Interviewer: What surface does this nanobody cover on its target, a DUF1214 domain-containing protein from Pseudomonadota?

The target sequence is: MGALGGEELRPHLASITSRASIHSPEGHRHPLRRGRHPHAGEYKLKVNDVPVGGFWSISVYNADGYFEPNDLNAYSLNNVTAKKDKDCSIEVQFGGCTENSVNCLPIVQGWNYMVRLYRPHKETLDGAWKFPAAMLAK

The starting nanobody is: QVQLVESGGGLVQAGGSLRLSCAASGFMFSIHNTYWYRQAPGKEREWVAAILAKSGYTEYADSVKGRFTISRDNAKNTVYLQMNSLKPEDTAVYYCYVESFYDYWGQGTQVTVSA

In silico complex, binder last:
Amino acid sequence: MGALGGEELRPHLASITSRASIHSPEGHRHPLRRGRHPHAGEYKLKVNDVPVGGFWSISVYNADGYFEPNDLNAYSLNNVTAKKDKDCSIEVQFGGCTENSVNCLPIVQGWNYMVRLYRPHKETLDGAWKFPAAMLAK
Amino acid sequence: QVQLVESGGGLVQAGGSLRLSCAASGFMFSIHNTYWYRQAPGKEREWVAAILAKSGYTEYADSVKGRFTISRDNAKNTVYLQMNSLKPEDTAVYYCYVESFYDYWGQGTQVTVSA
């Protein structure tokens, strides 16, 4: 089970991070080091109708808060360039990425991700709408 | 160490133009999305423009569309803001921002537009 850890909700930019922890839905709960996530596994989120006046992005960071170089040169995606499903939703995969993967961001041990909403609408700012959390899929 | 240094601000008459620069160092600039923000006295910092690293996609606040152009030069690790048809309402400190976990901001450059 993935969890979104922190939020900074401002009228021009909302930032939501998974920094706190990600928990396995099948696994035995262990004391986890803060800011670290398991490297193994694939995580997914699916989002529709994100309430922004601008756009939104998702970036994956290593444990120290930096992009980690990878063979796919894939670090971020956004609603402008991401592939959409027939219902206009966007599914994002974290980990298990190949050259043929759609909307996939490679992960490393200790990874976290951050969602940024540019010009968020009021329902994001007041908490009536939440960006979906990434959940373990494999 | 990450550094963002803005330059190019100054005093200009309404209708005039300025070009702001933000020189970046200490990180792999070419893969980070970059943005311009501004803050007028007594007001909240507001987004002005964005340029996405991978696609080159640009987006602007409604108040500056058609007048401002954001661009980047990865060889120089620099993001630019060309500001045309300036208005007194554009008076603010302008900041560059790099999308990172730690939210890197420059020190700002003052733009003052006289009537």

Designer: It covers several strands and their adjoining loops. The target presents aromatic residues there, including F55, Y61, F67 and Y118, alongside polar S57 and R116. All three binder CDRs and part of the framework make contact. Numbering is sequential along each chain and follows no antibody scheme. Every structure and change in binding here comes from prediction, not measurement.

Interviewer: Each candidate is compared with the parent, the best design so far. What does E99->Y + F101->L do in CDR3?

Designer: Predicted affinity falls. In the parent, binder E99 hydrogen-bonds to target S57 and Y118 and lies against R116, while binder F101 meets target R19, Y61, G65 and M114. The candidate has no reliable pose, and either mutation could be responsible.

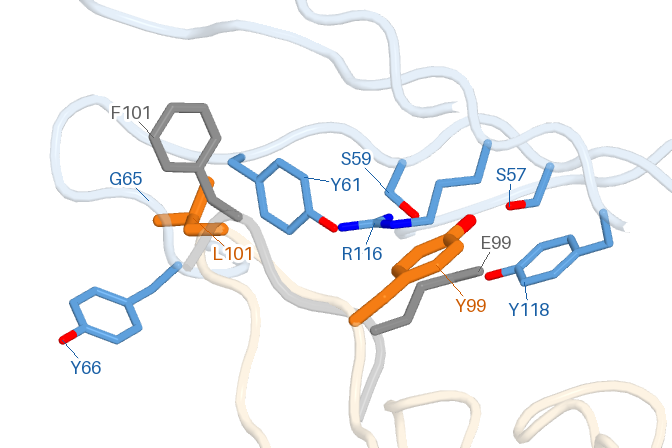
E99->Y + F101->L laid onto the parent's pose near target S57, Y61, R116 and Y118, with old side chains gray, new ones orange and target residues blue. Throughout, dashed lines are the polar contacts of just the one model drawn; the description keeps to bonds found in a majority of the models.

Interviewer: What about K54->N in CDR2?

Designer: Predicted affinity rises, and this becomes the parent. The lysine only grazes target N73, and the asparagine only grazes target S76, so the contacts don't explain the gain.

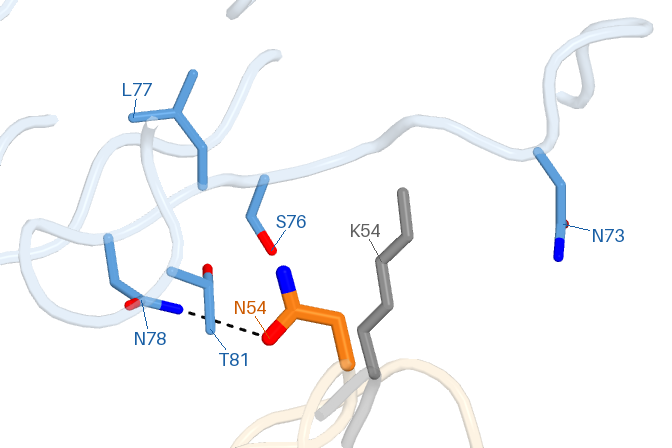
K54->N beside target N73, S76 and N78.

Interviewer: And Y102->L in CDR3?

Designer: It is expected to hurt. The tyrosine hydrogen-bonds to the backbone of target D64 and rests against G65 and Y66. Leucine makes no lasting contact, and the pose shifts. Lacking both ring and hydroxyl, it probably cannot hold that loop.

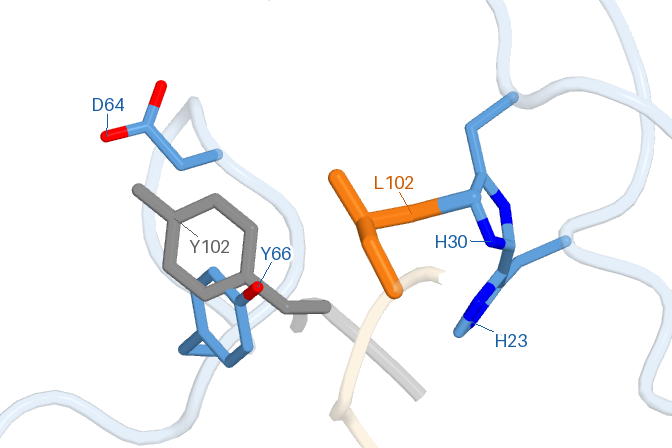
Y102->L near target D64 and Y66, with the old binder laid onto the new pose.

Interviewer: How does L52->N fare in CDR2?

Designer: Predicted affinity decreases sharply. The leucine sits against target F55, whereas the asparagine candidate cannot be placed with confidence. A polar amide is presumably a poor cover for that hydrophobic ring.

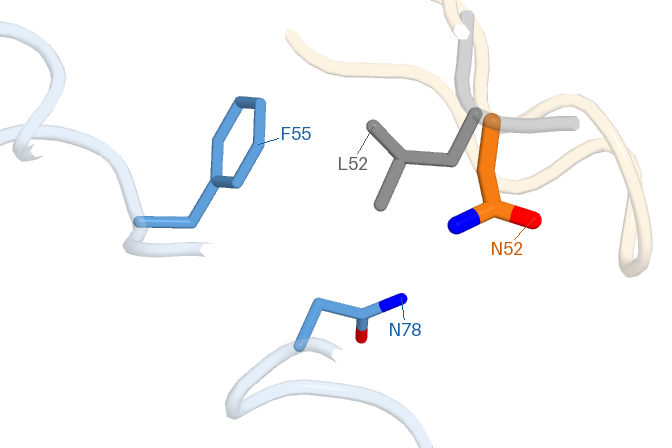
L52->N laid onto the parent's pose near target F55 and N78.

Interviewer: What happens with L52->I + Y97->N?

Designer: That is a poorer predicted binder. Isoleucine still touches target F55, but asparagine in CDR3 loses the tyrosine's contact with target L13. The pose moves, separating binder Y35 from target F55 and binder F101 from target R19. Losing the tyrosine is a plausible cause, though the mutations aren't tested separately.

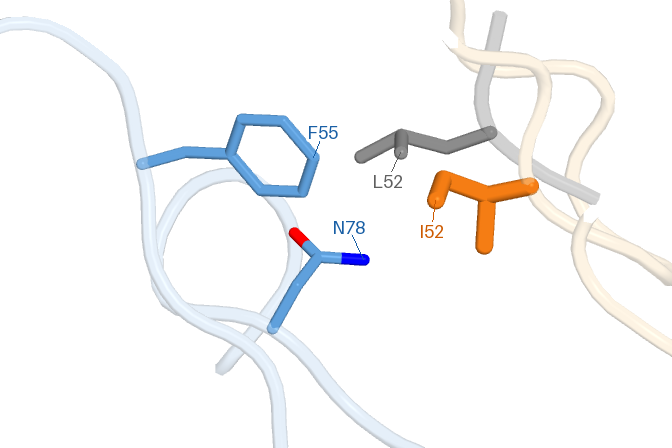
L52->I beside target F55 and N78.

Interviewer: What does E99->V do alone?

Designer: It is predicted to be deleterious, and no dependable pose emerges. Valine cannot make the glutamate's hydrogen bonds to target S57 and Y118, or offer a negative charge near R116. Together with the earlier tyrosine candidate, this suggests the site favors a carboxylate.

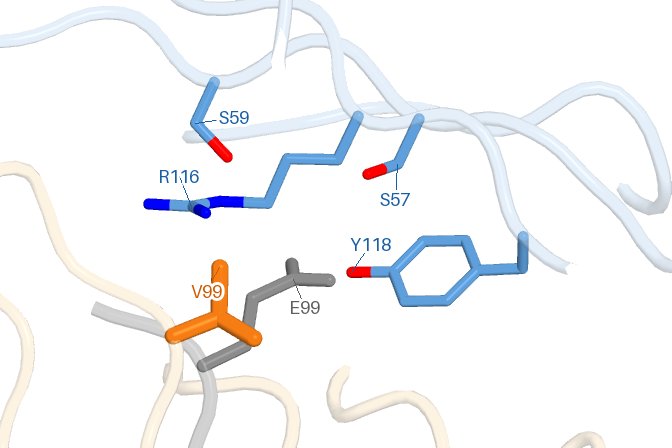
E99->V near target S57, R116 and Y118.

Interviewer: How about Y35->L + F101->M, in CDR1 and CDR3?

Designer: Predicted affinity increases, and both are carried forward. Leucine keeps the packing against target F55 and Y118 but gives up the hydrogen bond to Y118. Methionine meets the same residues as the phenylalanine. Elsewhere, binder Y37 gains a hydrogen bond to the backbone of target H12, and binder L52 and E59 reach target V80. The smaller residue at 35 may let its neighbors settle closer, but this pair alone cannot assign credit.

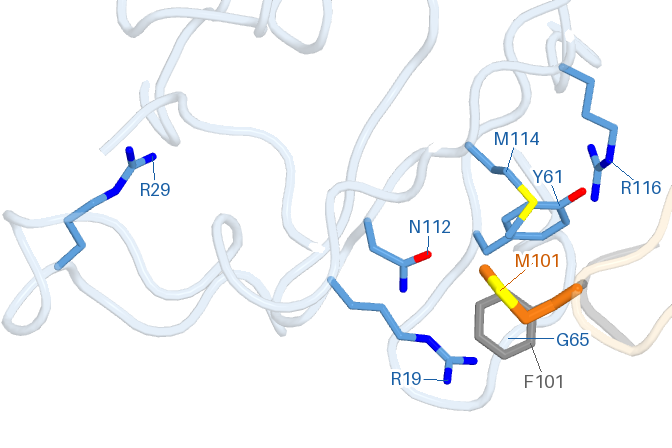
F101->M among target R19, Y61, G65 and M114.

Interviewer: And L35->W?

Designer: Predicted affinity falls. Tryptophan hydrogen-bonds to target Y118 and reaches L13, but loses F55. Binder N54 gains a bond to the backbone of target S76, yet binder Y37 loses its bond to target H12, and binder W47 leaves target G54 and F55. The bulky ring seems to disrupt more than it adds.

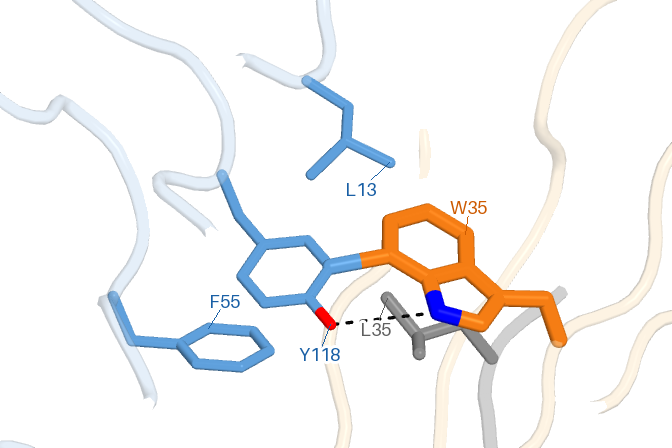
L35->W beside target L13, F55 and Y118.

Interviewer: What comes of E59->V in CDR2?

Designer: A much better predicted binder, which becomes the parent. Both side chains touch target F55 and V80, so the likely difference is chemical: valine suits a hydrophobic patch where a carboxylate is costly to shield from water. Binder Y57 also loses contact with target V80, and binder D103 is no longer close to the like charge of target E8.

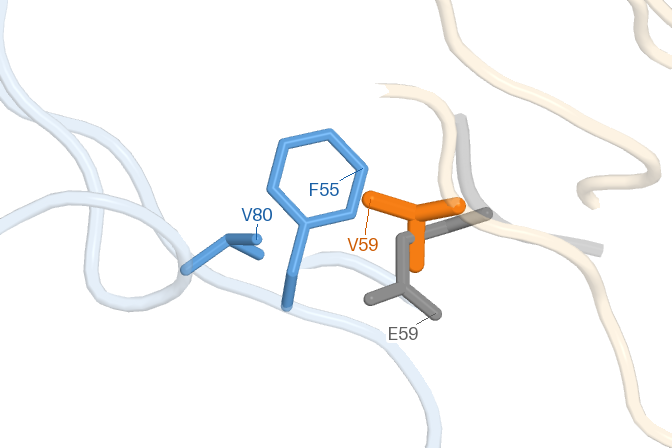
E59->V against target F55 and V80.

Interviewer: What if the phenylalanine returns, with M101->F?

Designer: That is predicted to be neutral, so methionine stays. Both touch target Y61, G65 and M114, with phenylalanine reaching R19 where methionine now reaches I22. Either hydrophobic side chain appears to serve, which hints that Y35->L drives the gain in the earlier pair.

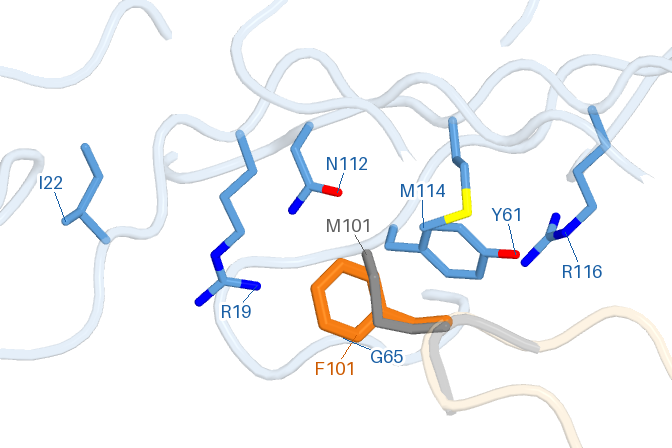
M101->F among target R19, I22, Y61 and M114.

Interviewer: What about A53->R + V59->E, both in CDR2?

Designer: Predicted affinity decreases. Alanine hardly reaches target S76, while arginine hydrogen-bonds to target N73 and lies against Y75. However, binder N54 loses the bond it has formed to the N73 backbone, and glutamate is back on target F55 and V80. Undoing the valine probably accounts for the loss, leaving arginine's own effect unclear.

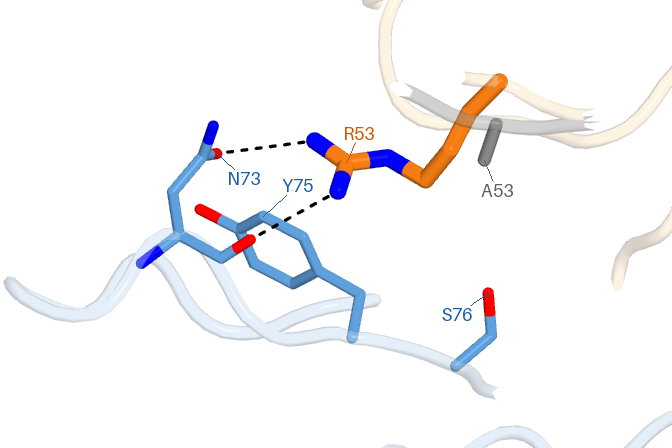
A53->R near target N73, Y75 and S76.

Interviewer: How does L35->Y + Y57->W turn out?

Designer: It is expected to hurt badly. Tyrosine restores the hydrogen bond to target Y118, and tryptophan in CDR2 adds target V80 to its contact with T81. But binder Y37 loses its bond to target H12, and binder L52 loses target V80, reversing gains that came with leucine. That fits crowding at 35, although the tryptophan may share the blame.

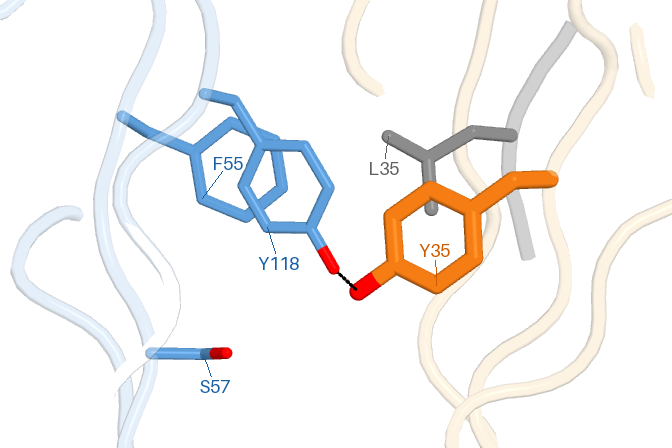
L35->Y beside target F55, S57 and Y118.

Interviewer: And N33->Y + L52->F?

Designer: The pair is predicted to be beneficial and becomes the parent. In CDR1, asparagine only brushes target S57 and S76, whereas tyrosine lies against both, plus L77 and N78, and hydrogen-bonds to N78. Phenylalanine keeps the leucine's contacts with target F55 and V80 and extends to N78 and T81. The rings plausibly fill unused space, though their separate contributions are unknown.

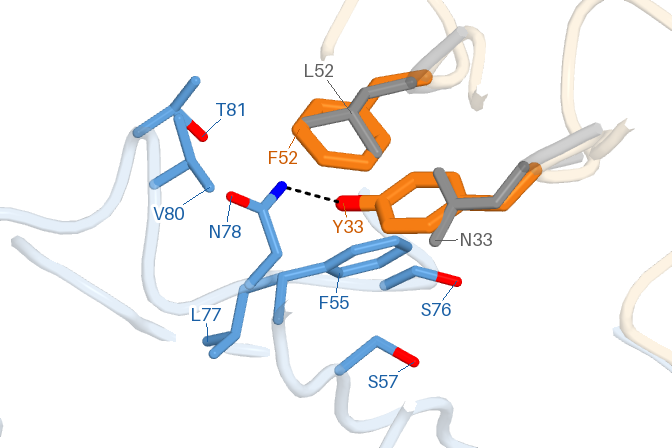
N33->Y + L52->F near target F55, S76, N78 and V80.

Interviewer: What does H32->I do in CDR1?

Designer: Predicted affinity falls steeply. Histidine rests on target F67, and isoleucine touches F67, Y75 and S76. Meanwhile, binder I31 loses target F67 and Y75, and binder Y33 leaves target L77 while gaining F55 and a hydrogen bond to S76. The branched side chain may displace its neighbor and rearrange the loop, so its wider reach is misleading.

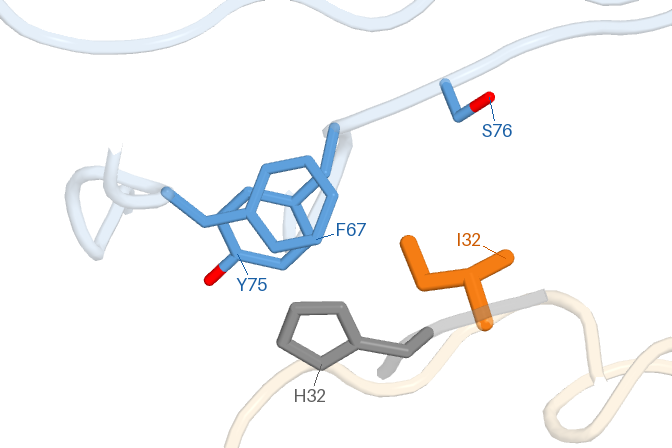
H32->I beside target F67, Y75 and S76.

Interviewer: How about Y33->I + L35->Y?

Designer: It is a far poorer predicted binder, with no trustworthy pose. It removes the tyrosine that hydrogen-bonds to target N78 and replaces the compact leucine beside target F55 and Y118. Both could contribute, and their effects can't be separated.

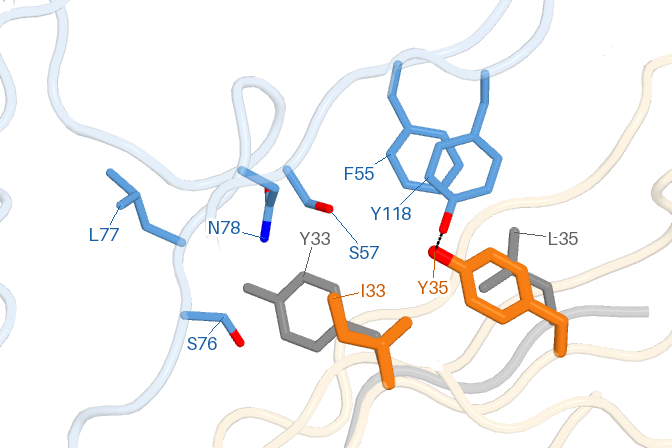
Y33->I + L35->Y near target F55, N78 and Y118.

Interviewer: Which design is best overall?

Designer: The one carrying N33->Y + Y35->L + L52->F + K54->N + E59->V + F101->M. Its predicted affinity is far above the starting design's, and its interface is modelled with confidence.

Its sequence is: QVQLVESGGGLVQAGGSLRLSCAASGFMFSIHYTLWYRQAPGKEREWVAAIFANSGYTVYADSVKGRFTISRDNAKNTVYLQMNSLKPEDTAVYYCYVESMYDYWGQGTQVTVSA

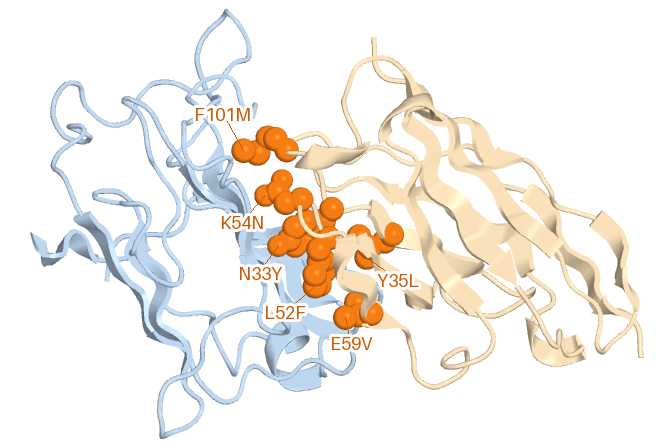
The whole final complex, with the target pale blue, the binder pale orange and side chains that differ from the start as orange spheres.

Interviewer: So what does this target want from a binder?

Designer: The predictions favor hydrophobic cover for target F55 and V80: valine at binder 59, leucine or phenylalanine at 52, and a compact leucine at 35, with framework W47 alongside and Y37 reaching target H12. They favor the pairing of binder Y33 and F52 around target N78, and keeping binder I31 and H32 against target F67. Asparagine is preferred to lysine at 54, for unclear reasons.

In CDR3, they favor E99, which in the final model hydrogen-bonds to target S57 and Y118 and forms a salt bridge with R116. Binder Y102 should stay at the target's D64 loop, and probably Y97 by target L13, while 101 accepts methionine or phenylalanine.

They argue against asparagine at binder 52, glutamate at 59, large aromatics at 35, isoleucine at 32, and giving up the carboxylate at 99. An added contact or hydrogen bond is a poor guide when neighboring residues lose theirs.